The target is a ubiquitin-like domain-containing protein from Cyprinodon variegatus.

Target sequence: MIYQIVVLGAKGGDLTIDLCTYQEEMERLTVMNLKQKIAESLTEKAGGECLVRDMRLIFGNKTLEEKKRLLDYGIQHLSRIHMVIPLDGGLLL

Starting minibinder sequence: PSDAYYMYRKFLPIFNLQMQGRSHLSRQETLEYLKEVYEIIKNLDPEFGRRKRGEMERKIRILQ

All structures and binding outcomes described here are computational predictions, not measurements.

The first candidate carries Tyr6Leu and Lys10Asn in the binder's first helix. Tyr6 rests on target Val84 and Pro86, while Lys10 touches target Ala10 and Val84 and hydrogen-bonds to His82 and the Leu8 backbone. The binder is predicted to hold the target more firmly, and both substitutions stay. Leu6 keeps tyrosine's partners and adds target Arg56, while Asn10 retains only Ala10. Smaller side chains may let the helix settle better, though neither earns separate credit.

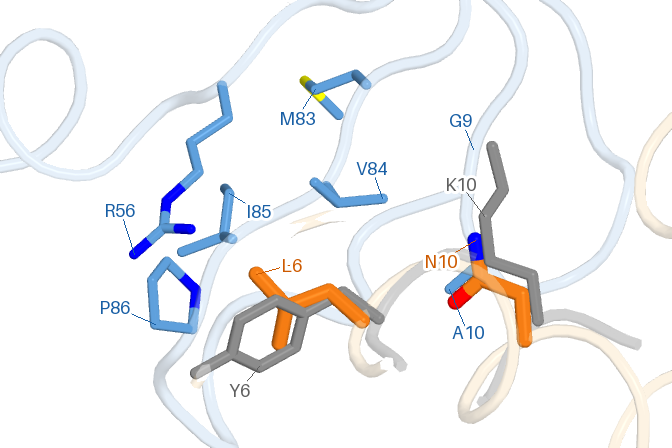
Tyr6Leu and Lys10Asn near target Ala10, Arg56, Val84 and Pro86, with old side chains gray, new ones orange and target residues blue. These views use one predicted model apiece and draw its polar contacts as dashes; the text follows the consensus of the predictions, so the two can differ.

Ile40Ser changes a second-helix residue that leans on target His82. Predicted binding is far worse than that of the best design so far. No reliable bound arrangement emerges, perhaps because serine is too small to cover the histidine ring.

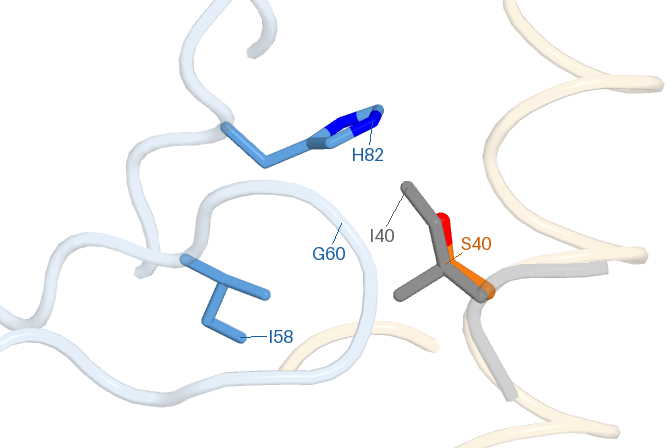
Ile40Ser near target Ile58 and His82.

Next come Pro1Asn and Asp3Gly. Pro1's backbone hydrogen-bonds to target Arg56, while Asp3 forms a salt bridge with that arginine and a hydrogen bond with target Thr63. The pair severely compromises predicted affinity, leaving the binder's placement uncertain. Glycine offers no side chain for bonding and may also loosen the helix.

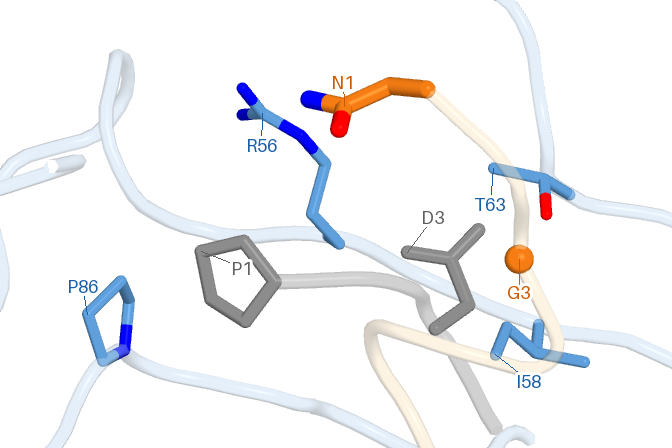
Pro1Asn and Asp3Gly near target Arg56 and Thr63.

Asn10His and Ile40Val alter residues touching target Ala10 and His82, respectively. With both in place, the binder is expected to bind worse. Its position is too uncertain to show which substitution is responsible.

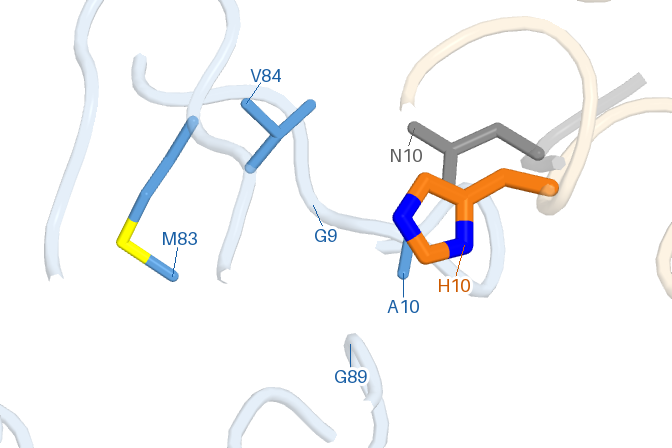
Asn10His near target Ala10 and Met83.

Tyr33Arg comes with Arg53Glu. In the second helix, Tyr33 lies against target Leu8, Gly12 and His82 and hydrogen-bonds to the Gly9 backbone; Arg53, in the third, has no lasting target contact. Introducing the pair greatly increases predicted affinity, and both are kept. Arg33 hydrogen-bonds to the target's Gly12 backbone and forms a salt bridge with Asp14, which probably outweighs repulsion from nearby target Arg80. Glu53 also lacks a steady partner, but could contribute indirectly.

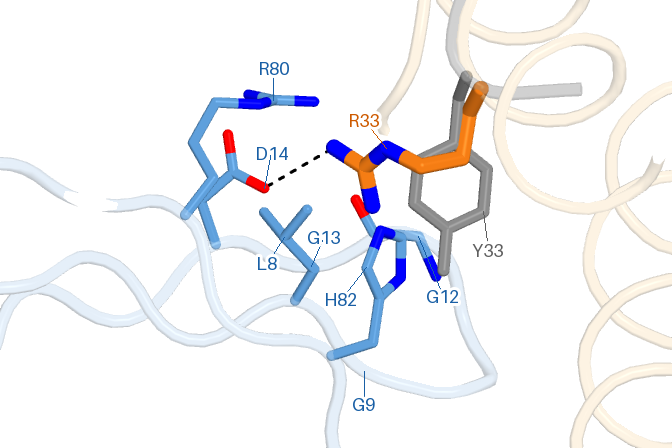
Tyr33Arg near target Gly12, Asp14 and Arg80.

Asn10Met and Glu36Arg follow. Asn10 now hydrogen-bonds to the target's Met83 backbone besides touching Ala10, and second-helix Glu36 pairs with target Arg80 and hydrogen-bonds to His82. The substitutions are predicted to make the binder far inferior to the best design so far, with no dependable placement. Methionine cannot replace asparagine's hydrogen bond, and Arg36 probably repels target Arg80.

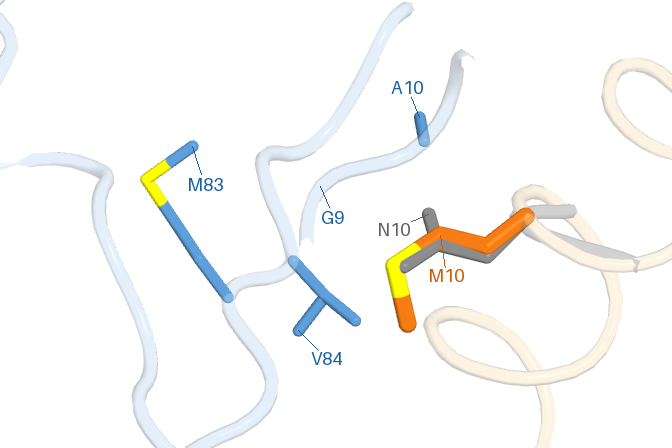
Asn10Met, laid onto the earlier design's pose, near target Ala10 and Met83.

Pro1Ala and Arg9Met replace the proline bonded to target Arg56 and a first-helix arginine resting on target Leu87. The modelled binder holds the target less firmly. Ala1 makes no persistent contact and Met9 only grazes Leu87, so either loss could matter.

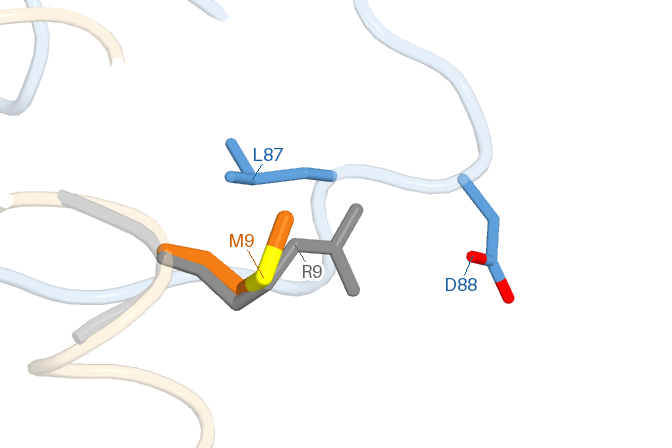
Arg9Met near target Leu87 and Asp88.

Arg33Met and Glu36Arg change the residues that form salt bridges with target Asp14 and Arg80. Computed binding is far worse than that of the best design so far, and no convincing complex forms. Losing both charge pairs, while facing Arg80 with a like charge, is a likely cause.

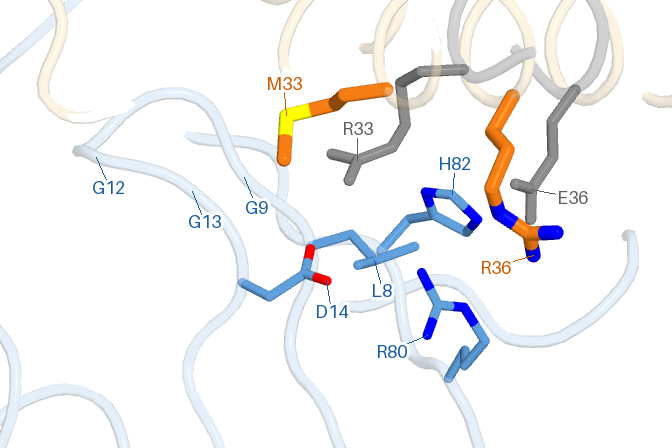
Arg33Met and Glu36Arg near target Asp14, Arg80 and His82.

Asn10Met and Arg33Gln replace side chains that hydrogen-bond to the target backbone at Met83 and Gly12. Together they sharply reduce predicted affinity, and the binding geometry is unresolved. Glutamine is shorter than arginine and uncharged, so it probably serves target Asp14 poorly, although Met10 may share the blame.

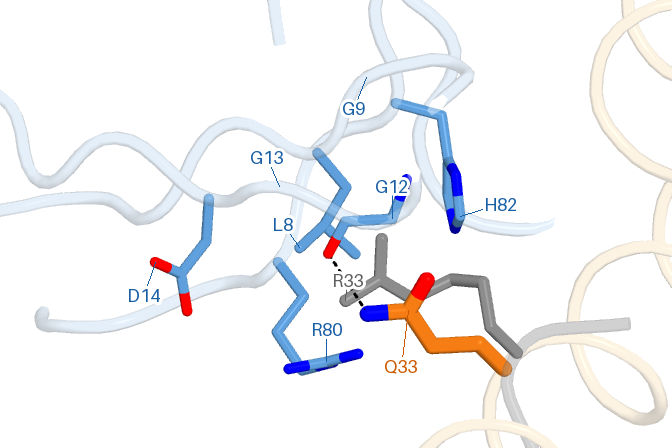
Arg33Gln near target Gly12 and Asp14.

Asn10Lys and Arg33Tyr restore the starting residues at those same positions, currently bonded to target Met83, Gly12 and Asp14. This candidate is expected to bind far worse. Lys10 and Tyr33 recover their original contacts and binder Arg9 gains a salt bridge with target Asp88, while binder Leu17 leaves target Lys11. The recovered contacts apparently cannot replace those lost, including the Asp14 salt bridge.

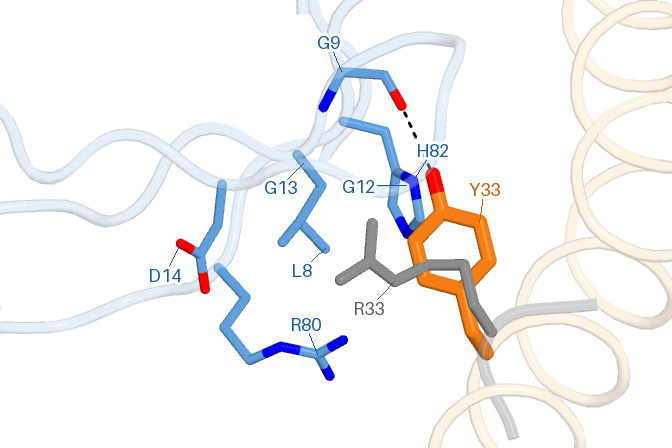
Arg33Tyr near target Gly9, Asp14 and His82.

Ile14Ala accompanies Glu36Leu. First-helix Ile14 covers target Ala10 and Gly12, while Glu36 engages target Arg80 and His82. Introducing both greatly decreases predicted affinity, with no trustworthy pose. Alanine offers less packing surface and leucine cannot form a salt bridge; either could explain the drop.

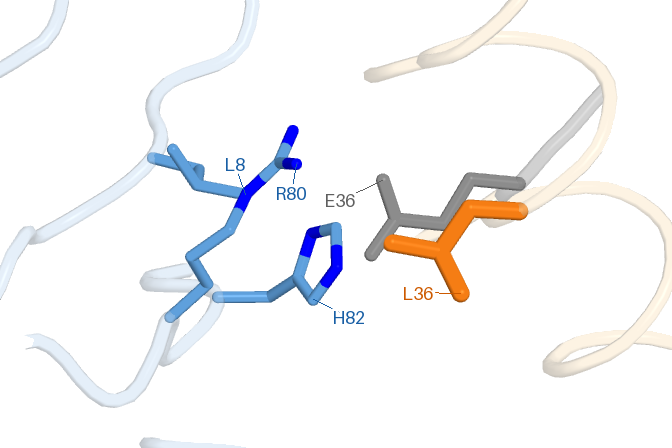
Glu36Leu near target Arg80 and His82.

Asn10Gly and Ile40Phe change the binder's contacts with target Ala10 and Met83, and with His82, respectively. The resulting design is predicted to be far inferior to the best so far, and its docking is uncertain. Glycine may destabilize the first helix, and phenylalanine may crowd the interface.

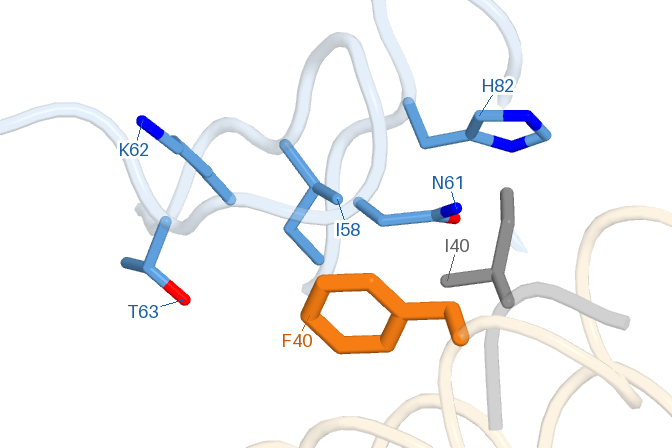
Ile40Phe near target Ile58, Asn61 and His82.

Arg33Met now appears alone, replacing the partner of target Leu8, Gly12 and Asp14. The binder is predicted to hold the target far less firmly and finds no clear position. This isolates position 33 as important. Methionine probably fails because it supplies neither arginine's charge nor the hydrogen bond to target backbone that both arginine and tyrosine make.

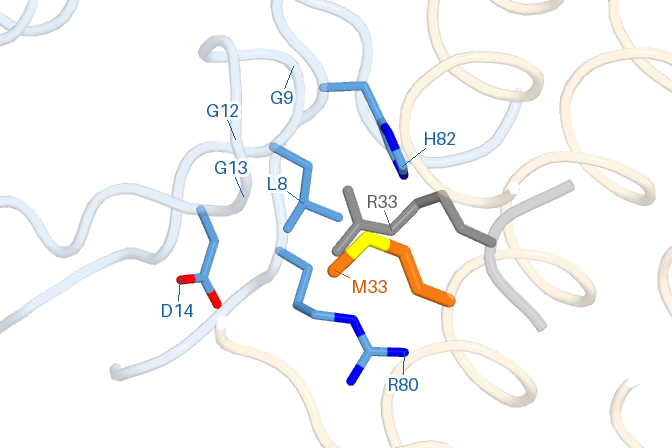
Arg33Met near target Leu8, Gly12 and Asp14.

Asp3Asn neutralizes the residue that pairs with target Arg56 and hydrogen-bonds to Thr63. Predicted binding is about on par with the best design so far, which keeps Asp3. Asn3 hydrogen-bonds to both partners and touches target Ile58, though some packing on target Ala10 and Lys11 disappears elsewhere. Hydrogen bonding may therefore matter more here than charge.

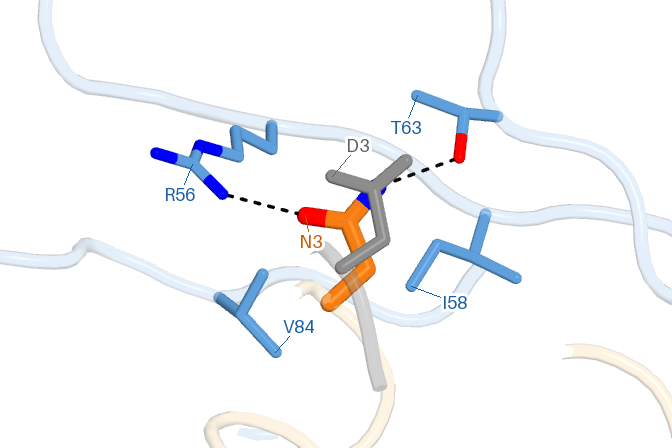
Asp3Asn near target Arg56, Ile58 and Thr63.

Arg9Leu and Leu17Gln alter first-helix residues lying against target Leu87 and Lys11, respectively. The pair compromises predicted affinity. Leu9 has no stable contact and Gln17 merely brushes Lys11, suggesting that packing at one or both sites helps.

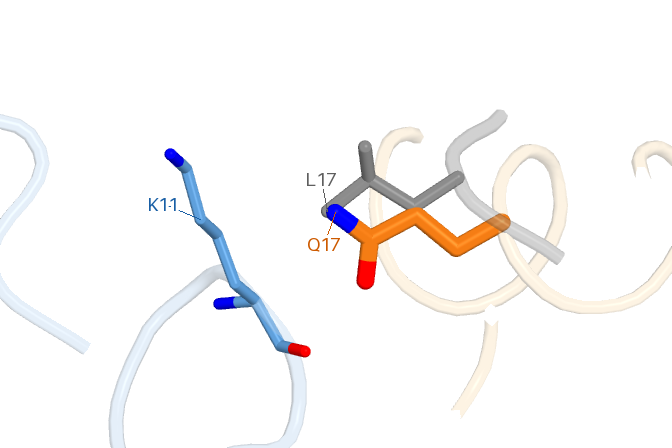
Leu17Gln near target Lys11.

Pro13Met replaces a first-helix proline that scarcely reaches target Ala10. With it in place, the binder is expected to bind better, and it is carried forward. Met13 settles against Ala10 as binder Ile14 loses that contact. The gain may come from this packing or from removing proline, which tends to distort helices.

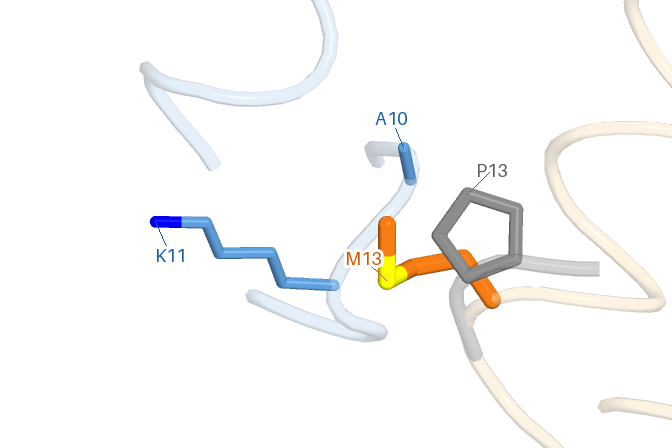
Pro13Met near target Ala10 and Lys11.

Met7Leu joins Ile40Thr. First-helix Met7 sits against target Ile58, His82 and Val84, and Ile40 against His82. Introducing them increases predicted affinity, and both stay. Leu7 keeps methionine's partners, while Thr40 both touches and hydrogen-bonds to His82, which binder Glu36 releases. Threonine's extra methyl group may preserve packing that serine could not, though Leu7 may also account for the gain.

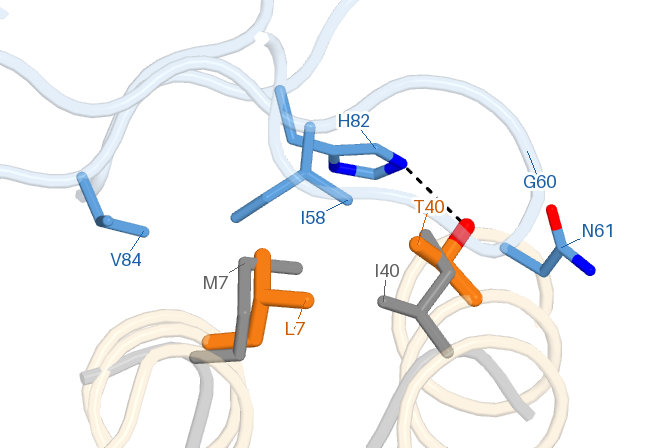
Met7Leu and Ile40Thr near target Ile58, His82 and Val84.

The best design overall carries Tyr6Leu, Met7Leu, Lys10Asn, Pro13Met, Tyr33Arg, Ile40Thr and Arg53Glu. It has a confidently modelled interface and is predicted to bind far better than the start.

Final sequence: PSDAYLLYRNFLMIFNLQMQGRSHLSRQETLERLKEVYETIKNLDPEFGRRKEGEMERKIRILQ

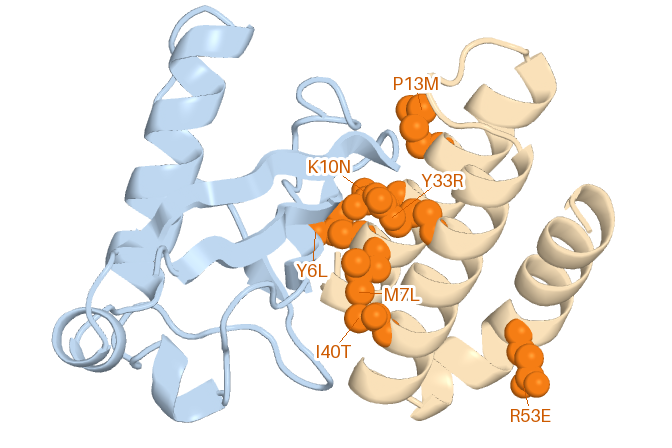
The final complex, with the target pale blue, the binder pale orange and side chains that differ from the start as orange spheres.

The predictions favor a binder that combines aliphatic packing with well-placed polar groups. Leucines at binder positions 6, 7 and 44 together cover target Ile58, Val84 and Pro86, while Ile14 and Leu17 meet the target's Ala10 to Gly12 stretch. Arginine is preferred at 33, facing target Asp14, and glutamate at 36, facing target Arg80. Position 3 accepts aspartate or asparagine for bonding to target Arg56 and Thr63, and position 13 favors methionine over proline. Asparagine at 10 reaches the target backbone, and a compact, branched residue at 40 suits target His82.

The clearest things to avoid are methionine at 33 and serine at 40. Paired substitutions also argue, less decisively, against glycine at 3 or 10, methionine at 10, arginine or leucine at 36, and phenylalanine at 40.